# Questions for an Antibody Against a Hydrogenase Chaperone

Target, a HypC/HybG/HupF family hydrogenase formation chaperone from Planctomycetota: MCLAIPGRVVRWIERESPFCEAEIQFFEVYRKCNMSCVPEAEEGDYVIVHAGVAISKVDTAIAEQLLIEISSSDVWDELHGSEA

Starting antibody, heavy and light variable domains, each numbered sequentially along its own chain: VH: DVQLQESGPSLVKPSQTLSLTCSVTGDSISRDGWSWIRKFPGNRLEYMGYVYVGGITRYNPSLKSRISITRDTSKNQYYLDLNSVTTEDTATYYCANSQLEYWGQGTLVTVSA VL: DIVLTQSPATLSVTPGNSVSLSCRASQSVDEFLHWYQQKSHESPRLLIKYASDRMSGIPSRFSGSGSGTDFTLSINSVETEDFGMYFCQQDEKAPLTFGGGTKLEIK

Here is the predicted structure of the unmutated complex.
Amino acid sequence: MCLAIPGRVVRWIERESPFCEAEIQFFEVYRKCNMSCVPEAEEGDYVIVHAGVAISKVDTAIAEQLLIEISSSDVWDELHGSEA
Amino acid sequence: DVQLQESGPSLVKPSQTLSLTCSVTGDSISRDGWSWIRKFPGNRLEYMGYVYVGGITRYNPSLKSRISITRDTSKNQYYLDLNSVTTEDTATYYCANSQLEYWGQGTLVTVSA
Amino acid sequence: DIVLTQSPATLSVTPGNSVSLSCRASQSVDEFLHWYQQKSHESPRLLIKYASDRMSGIPSRFSGSGSGTDFTLSINSVETEDFGMYFCQQDEKAPLTFGGGTKLEIK
Repeated sequence: MCLAIPGRVVRWIERESPFCEAEIQFFEVYRKCNMSCVPEAEEGDYVIVHAGVAISKVDTAIAEQLLIEISSSDVWDELHGSEA
Repeated sequence: DVQLQESGPSLVKPSQTLSLTCSVTGDSISRDGWSWIRKFPGNRLEYMGYVYVGGITRYNPSLKSRISITRDTSKNQYYLDLNSVTTEDTATYYCANSQLEYWGQGTLVTVSA
Repeated sequence: DIVLTQSPATLSVTPGNSVSLSCRASQSVDEFLHWYQQKSHESPRLLIKYASDRMSGIPSRFSGSGSGTDFTLSINSVETEDFGMYFCQQDEKAPLTFGGGTKLEIK
């Protein structure tokens, strides 16, 4: 099963195309992700990331609920352990 | 500006629970994740764990059976409980935000009979 | 756990000279390697994120390089305020880990 983990936008690194990039938080780890598909995202927003690219915004309440469900299941451990 | 301050006892006896408080000012703790880190004698740093937005916790596996991190958003505080301490838990304990950018001053906790 | 090995353990330098501090990871951490400074009686201060991205307010004499397993923090023309401990830290894989540190001291 492929499960998309919501990430929290922490800091924009570059907002100008073509290098659109932000620091995204996935639980205790942070990743630089391409933001070209979500140029409207702001710090504190949640995004869905696939293959290093933020593909859509997610409503905060929905994202937080998903994170709770992910953190309470074995699926997160499998995704985290399988490789970034 | 975000400021963090650790408080709690400086001396704890073996087998007891080490309990610390981190008080946060300048930001609401409900909007971020918050970590505990400790520094042993000899300058070894250990990431202990954190409490995330929504109250989710994740712990270093080395401490998982002994550690609890909780928060009280109404007091803008979060807490560390470390059970069944030994002298090997003697360290300076730091609270920090999840990015490890803002740190408290640190508090030395000695575990001694 | 990913082990970060810093070398040398102690580096003695005369102010004005340049130095390089090494951090080697037991497995690739890509660019997810960060550098901290800790002076006596102070908390750690984040200097560099993502191997090479200097934090706001950090003097330009600090620079970072590397990726994968080998990383370097360079301090060009060391100043007296730079003496203290330097730590690398990775967040490529949980649990987050720190290096053993390099003490930078006056020669």

Everything below is an in silico prediction: the structures and the rankings both come from a model's reading of the interface, and none of it is measured.

## 1. Can light D53 and light K93 both give up their charges?

Light D53Q and light K93L, made together in the starting design, are predicted to be tolerated: the pair ranks level, and the starting design stays the incumbent. In CDR-L2, D53 forms a salt bridge with target K32, while Q53 only grazes that lysine. In CDR-L3, K93 lies at the edge of target R31, and L93 makes equally slight contact with target H80. Glutamine has no charge to pair with lysine, yet the ranking shows no clear cost. Because the substitutions came together, neither can be judged alone.

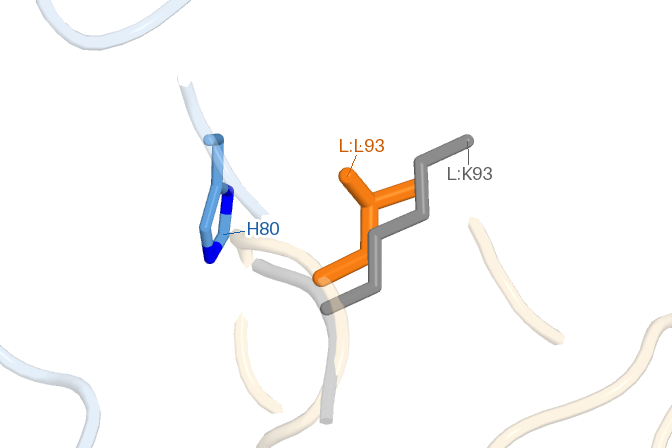
Light K93L beside target H80, with the old side chain in gray, the new one in orange and the target in blue. Each close-up shows one of several predicted models, with close polar atoms joined by dashes; a bond that most other predictions lack is treated as absent in the text.

## 2. Does heavy S98 need its hydroxyl?

Heavy S98V is expected to bind about as well as the incumbent, which is kept. In CDR-H3, the S98 side chain hydrogen-bonds to target Q25 and Y30, and its backbone also bonds to Y30. V98 loses all of these and rests against target E28 instead. Elsewhere, heavy D32 gains a hydrogen bond to Q25 and heavy Y50 one to E28, while light E92 loses its backbone bond to R31. These new bonds may offset the losses, since valine's side chain cannot hydrogen-bond.

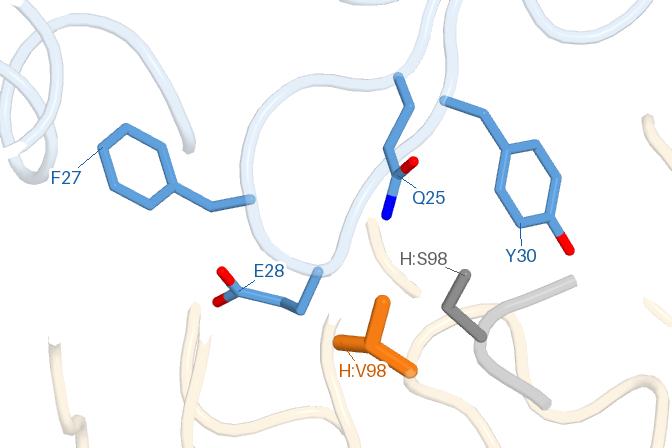
Heavy S98V with target Q25, F27, E28 and Y30.

## 3. What if heavy Q99 becomes greasy?

Heavy Q99L ranks neither higher nor lower in any meaningful way, so the incumbent is unchanged. Q99, in CDR-H3, touches target V10 and Y30, hydrogen-bonds to target E23, and bonds to Y30 through its backbone. L99 keeps only the contact with Y30. Leucine cannot replace the bond to E23, but its nonpolar side chain still suits the tyrosine ring, which may help explain the even result. Nearby, heavy R58 loses its salt bridge with E28 while heavy E101 gains one with target R11.

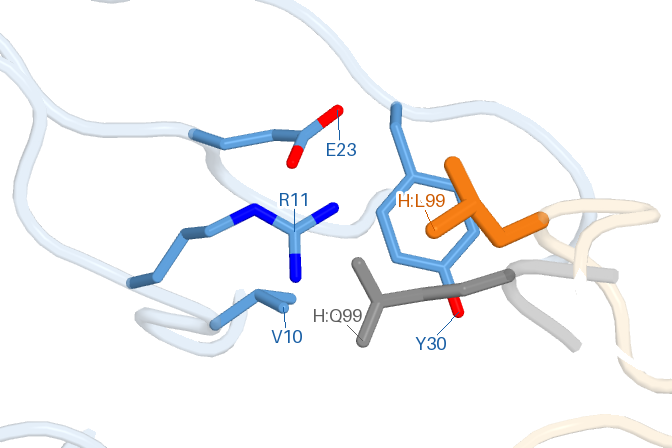
Heavy Q99L with target V10, R11, E23 and Y30.

## 4. Is there room for a large ring at heavy 98?

Heavy S98W is predicted to be damaging, and the incumbent stays. The serine it replaces bonds to target Q25 and Y30. For W98 the model offers no placement it trusts, so the contacts cannot say what goes wrong. Tryptophan is far larger than serine or the tolerated valine, so crowding is a reasonable suspicion, but no more than that.

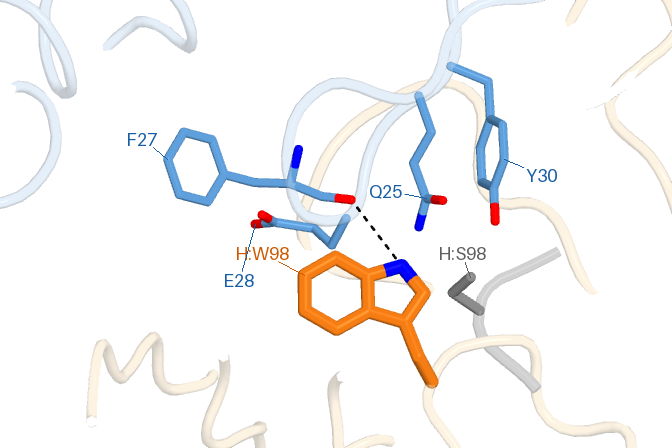
Heavy S98W with target Q25, F27, E28 and Y30.

## 5. How much rests on the charge of heavy D32?

Heavy D32T is predicted to be tolerated, with no real change in rank, and is not carried forward. D32, in CDR-H1, forms a salt bridge with target R8. T32 cannot, being uncharged, and only brushes R8, Q25 and Y30. The lost ion pair looks like a clear sacrifice, yet the ranking hardly registers it; it may contribute little to the predicted binding.

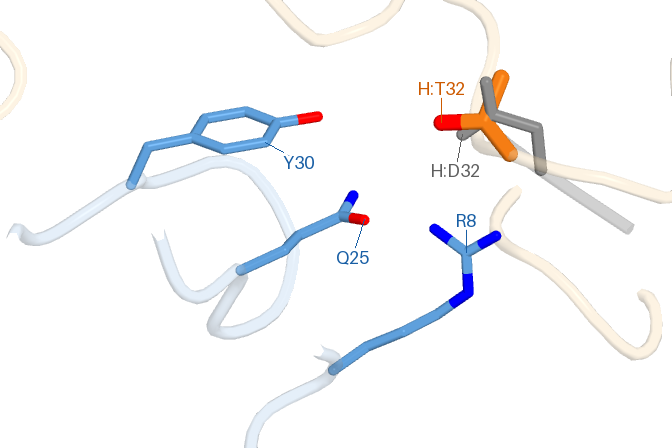
Heavy D32T with target R8, Q25 and Y30.

## 6. Does reversing the charge at light 93 matter?

Light K93E leaves predicted binding essentially where it was, and the incumbent stands. K93 in CDR-L3 has only marginal contact with target R31; E93 has only marginal contact with target H80. A side chain that touches so little in either form probably has little influence, whatever its charge. Heavy Y52 also loses its contact with target L67, without visible effect on the ranking.

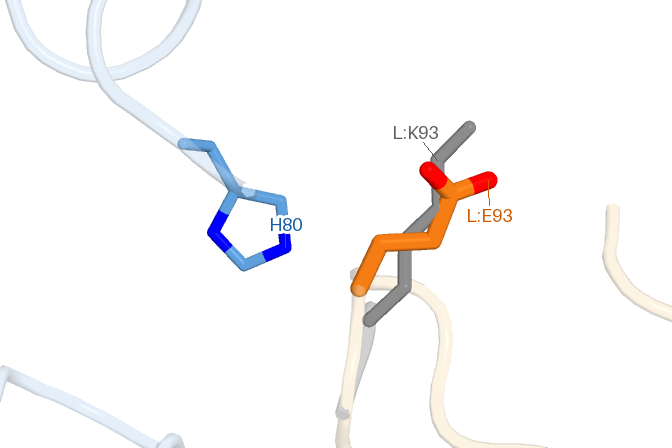
Light K93E with target H80.

## 7. What does a bigger nonpolar side chain do at light 94?

Light A94I is predicted to boost binding, and the design carrying it becomes the incumbent. In CDR-L3, A94 only skims target E28 and H80. I94 rests firmly against both, and its backbone now bonds to the backbone of H80. Isoleucine's extra nonpolar surface probably helps it fill space that alanine leaves open. Light D91 also gains a salt bridge with target R31, while heavy Y52 loses contact with L67.

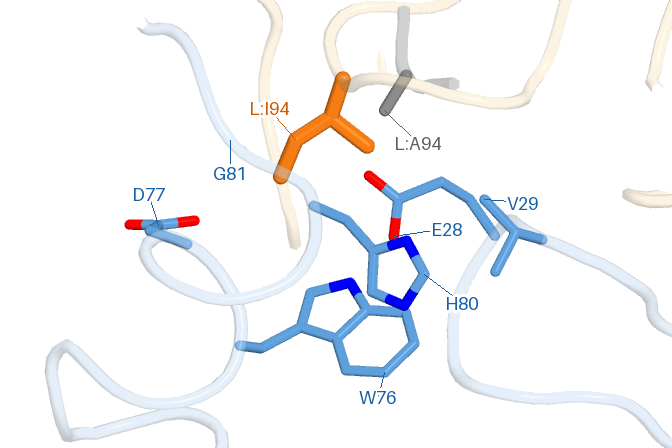
Light A94I with target E28, V29, W76, D77, H80 and G81.

## 8. Can heavy 32 stay polar but lose its charge?

Heavy D32N ranks on a par with the incumbent, which now includes light I94 and remains in place. D32 pairs with target R8; N32, similar in size but neutral, merely brushes it. Like threonine here earlier, asparagine gives up the salt bridge at no evident cost, again suggesting that the charge matters little to the prediction. Around it, light K93 and light I94 pick up contacts with target S82, while heavy I56 loses one with F27.

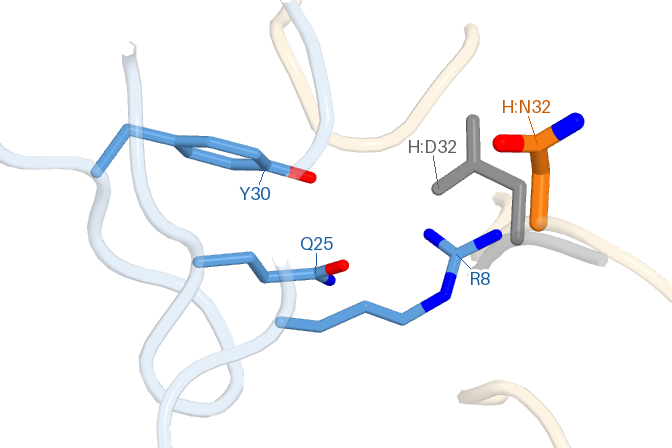
Heavy D32N with target R8, Q25 and Y30.

## 9. What if light E92 turns positive?

Light E92K is predicted to be neither advantageous nor damaging, and the incumbent is kept. In the incumbent, E92 of CDR-L3 forms a salt bridge with target R31. K92 has the same sign of charge as that arginine and barely meets it. Light I94 also loses its backbone bond to H80. Like charges repel, so a penalty would be unsurprising; the contacts do not explain why none appears.

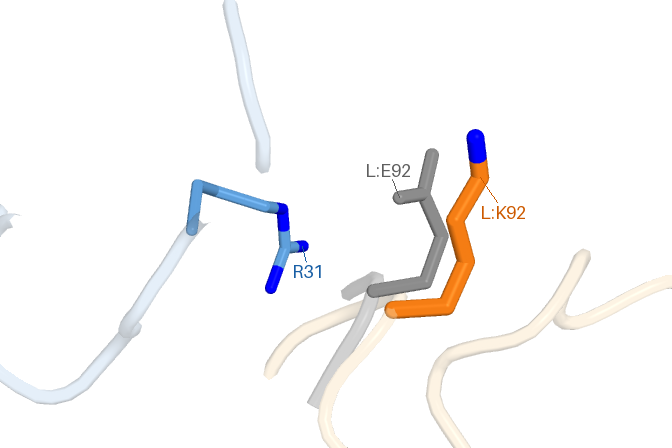
Light E92K with target R31.

## 10. Do a smaller heavy 99 and a reshaped light 94 work together?

Heavy Q99A with light I94L is expected to be a stronger binder, and the pair enters the incumbent. In CDR-H3, A99 gives up the bond from Q99 to target E23, stays against target Y30, and bonds to it through its backbone. In CDR-L3, L94 keeps every listed contact of I94 with E28 and H80. Light Y50 also gains contact with Y30. Alanine's small size may ease the fit at heavy 99, but no trial separates the two substitutions, so the gain belongs to the pair.

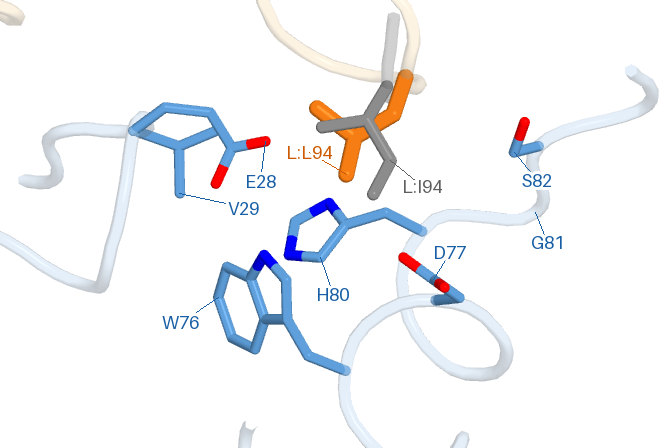
Light I94L with target E28, V29, W76, D77, H80, G81 and S82.

## 11. Is the hydroxyl of heavy Y50 worth keeping?

Heavy Y50F is predicted to bind more tightly, and it joins the incumbent. In CDR-H2, Y50 lies against target F27 and E28 and hydrogen-bonds to E28, both side chain and backbone. F50 keeps the contact with both residues but loses the bonds. The ring therefore seems to matter more than the hydroxyl, perhaps because phenylalanine has no polar group to strip of water on binding.

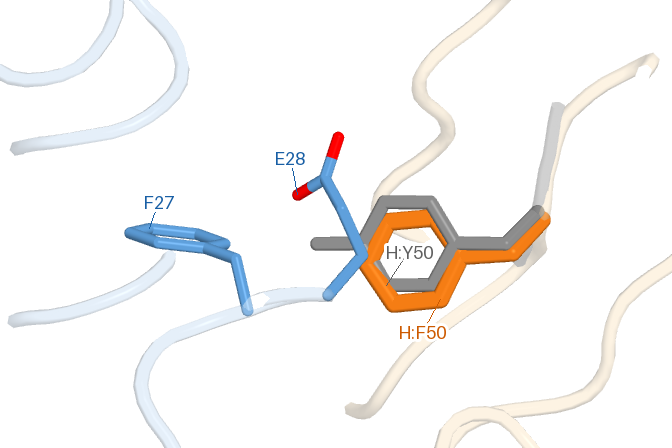
Heavy Y50F with target F27 and E28.

## 12. Can leucine stand in for heavy Y52?

Heavy Y52L is predicted to diminish binding, so the incumbent holds. Y52, in CDR-H2, covers target Q25 and F27. L52 still meets F27 but loses Q25. Leucine is nonpolar but smaller and without an aromatic ring, which probably leaves this patch less well covered. A new contact between light K93 and target S82 does not make up the difference.

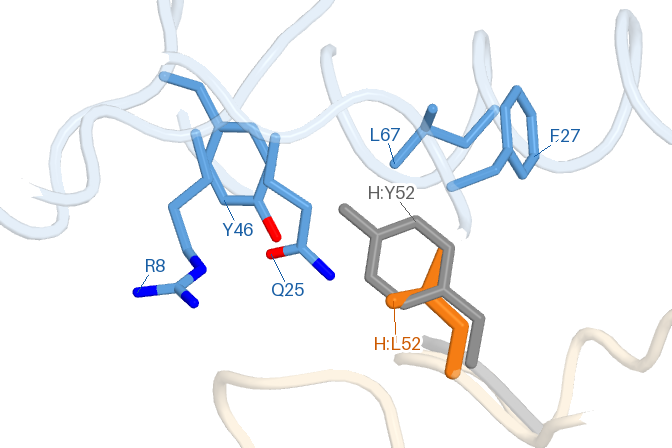
Heavy Y52L with target R8, Q25, F27, Y46 and L67.

## 13. Would an aromatic ring serve better than heavy R58?

Heavy R58F is expected to be a weaker binder and is left out of the incumbent. R58, in CDR-H2, touches target F27, E28 and W76 and forms salt bridges with E28 and D77. F58 reaches E28, W76 and H80, but it is uncharged and cannot pair with either acid. Losing both salt bridges is the likeliest reason for the drop, though light L94 also loses its backbone bond to H80.

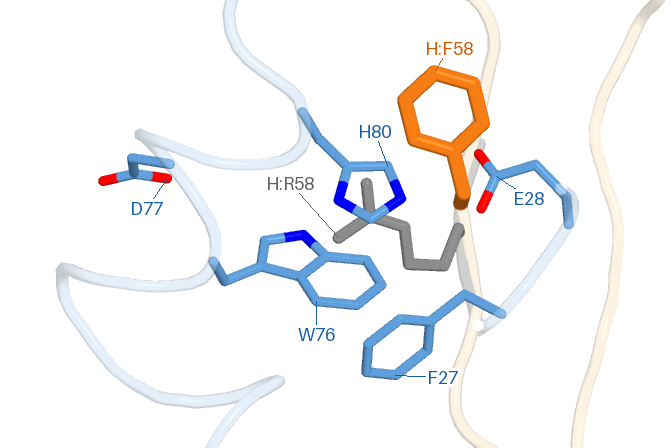
Heavy R58F with target F27, E28, W76, D77 and H80.

## 14. Does light 32 have to be aromatic?

Light F32Q is predicted to be tolerated, ranking about even, and the incumbent does not change. F32, in CDR-L1, lies against target R31. Q32 keeps that contact and adds a hydrogen bond to the backbone of target Y30. Against this, light D91 trades its salt bridge with R31 for a bond to the Y30 backbone, and light L94 loses its backbone bond to H80. Gains and losses may simply cancel.

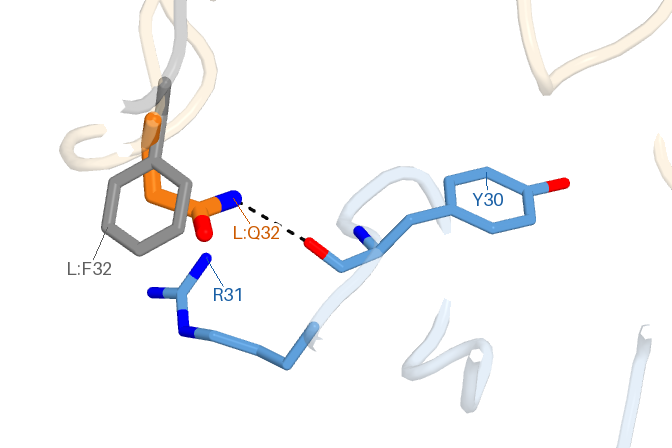
Light F32Q with target Y30 and R31.

## 15. Can heavy 52 carry a positive charge?

Heavy Y52K is predicted to be severely damaging, ranking far below the incumbent, which stays. Where Y52 covers target Q25 and F27, K52 has only faint contact with Q25, Y46 and L67. Lysine brings charge but no ring, a poor match for F27. The harm spreads: heavy R58 loses its salt bridge with D77, and heavy I56 its contact with S71.

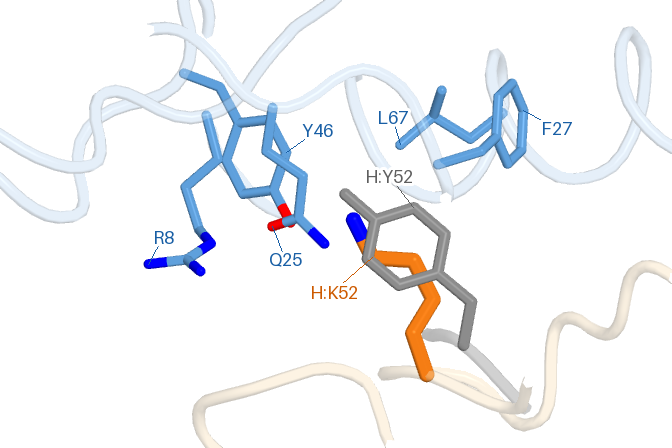
Heavy Y52K with target R8, Q25, F27, Y46 and L67.

## 16. At heavy 50, is being nonpolar enough?

Heavy F50L ranks lower than the incumbent, which keeps its phenylalanine. F50 rests on both target F27 and E28, whereas L50 holds only E28. Leucine is nonpolar too, so the loss probably reflects the missing aromatic ring and its contact with F27. A new bond from light D91 to the Y30 backbone does not rescue the ranking.

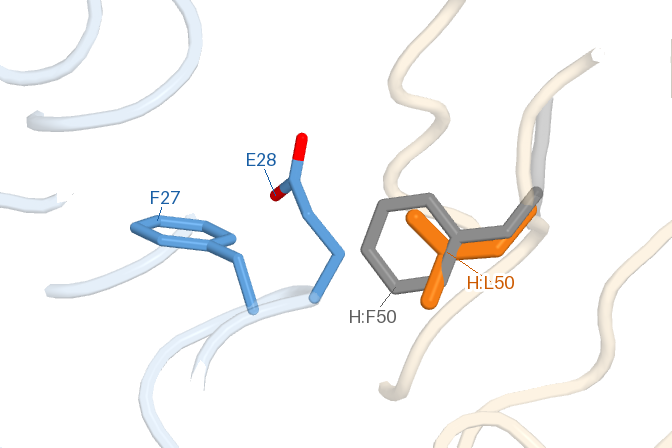
Heavy F50L with target F27 and E28.

## 17. Does a hydroxyl help at light 32?

Light F32Y brings no predicted change of note, so the incumbent stands. Y32 stays against target R31, just as F32 does. Light D91 gains a bond to the Y30 backbone, and light E92 a backbone bond to R31, yet neither lifts the ranking. The added hydroxyl makes no listed bond of its own, which fits the flat result.

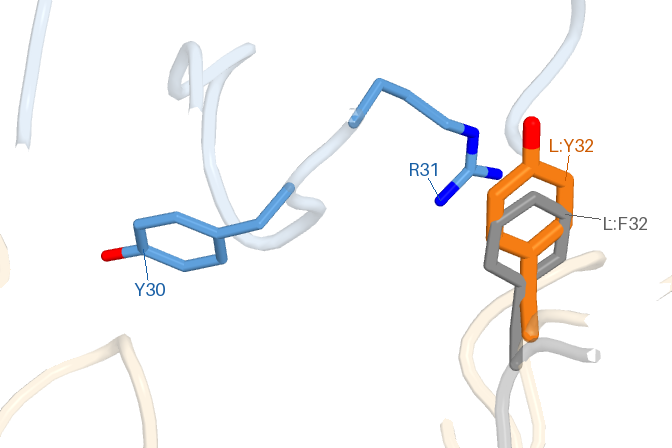
Light F32Y with target Y30 and R31.

## What does this target want from a binder?

The overall best is the last incumbent, which carries heavy Y50F, heavy Q99A and light A94L. It is predicted to bind far more tightly than the starting design.

Final antibody, heavy and light variable domains: VH: DVQLQESGPSLVKPSQTLSLTCSVTGDSISRDGWSWIRKFPGNRLEYMGFVYVGGITRYNPSLKSRISITRDTSKNQYYLDLNSVTTEDTATYYCANSALEYWGQGTLVTVSA VL: DIVLTQSPATLSVTPGNSVSLSCRASQSVDEFLHWYQQKSHESPRLLIKYASDRMSGIPSRFSGSGSGTDFTLSINSVETEDFGMYFCQQDEKLPLTFGGGTKLEIK

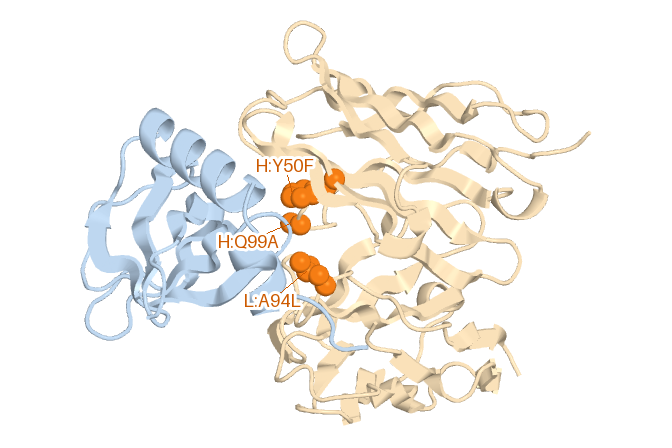
The whole final complex, with the target in pale blue, the antibody in pale orange, and the side chains that differ from the start as orange spheres.

The predictions favor aromatic side chains from CDR-H2 around target F27. Heavy 50 does best as phenylalanine, better than tyrosine or leucine. Heavy 52 should stay tyrosine: leucine weakens the predicted binding, and lysine does so severely. Beside them, heavy 58 favors arginine, whose positive charge meets target E28 and D77; an uncharged ring is a poor substitute.

On the light chain, position 94 favors a sizeable nonpolar side chain against E28 and H80. Isoleucine clearly beats alanine in the predictions; leucine is in the best design, but its own share is unproven. The same doubt covers alanine at heavy 99, where leucine alone changes little.

Heavy 98 accepts serine or valine, but tryptophan is best avoided. Heavy 32, light 32, light 92 and light 93 tolerate the changes tried, so they look like poor places to seek large gains. Light D53 may be equally forgiving, though it was changed only alongside light 93. The broader lesson is that a visible hydrogen bond or salt bridge is not always worth protecting: losing one costs little at heavy 32, accompanies a gain at heavy 50, and probably hurts at heavy 58.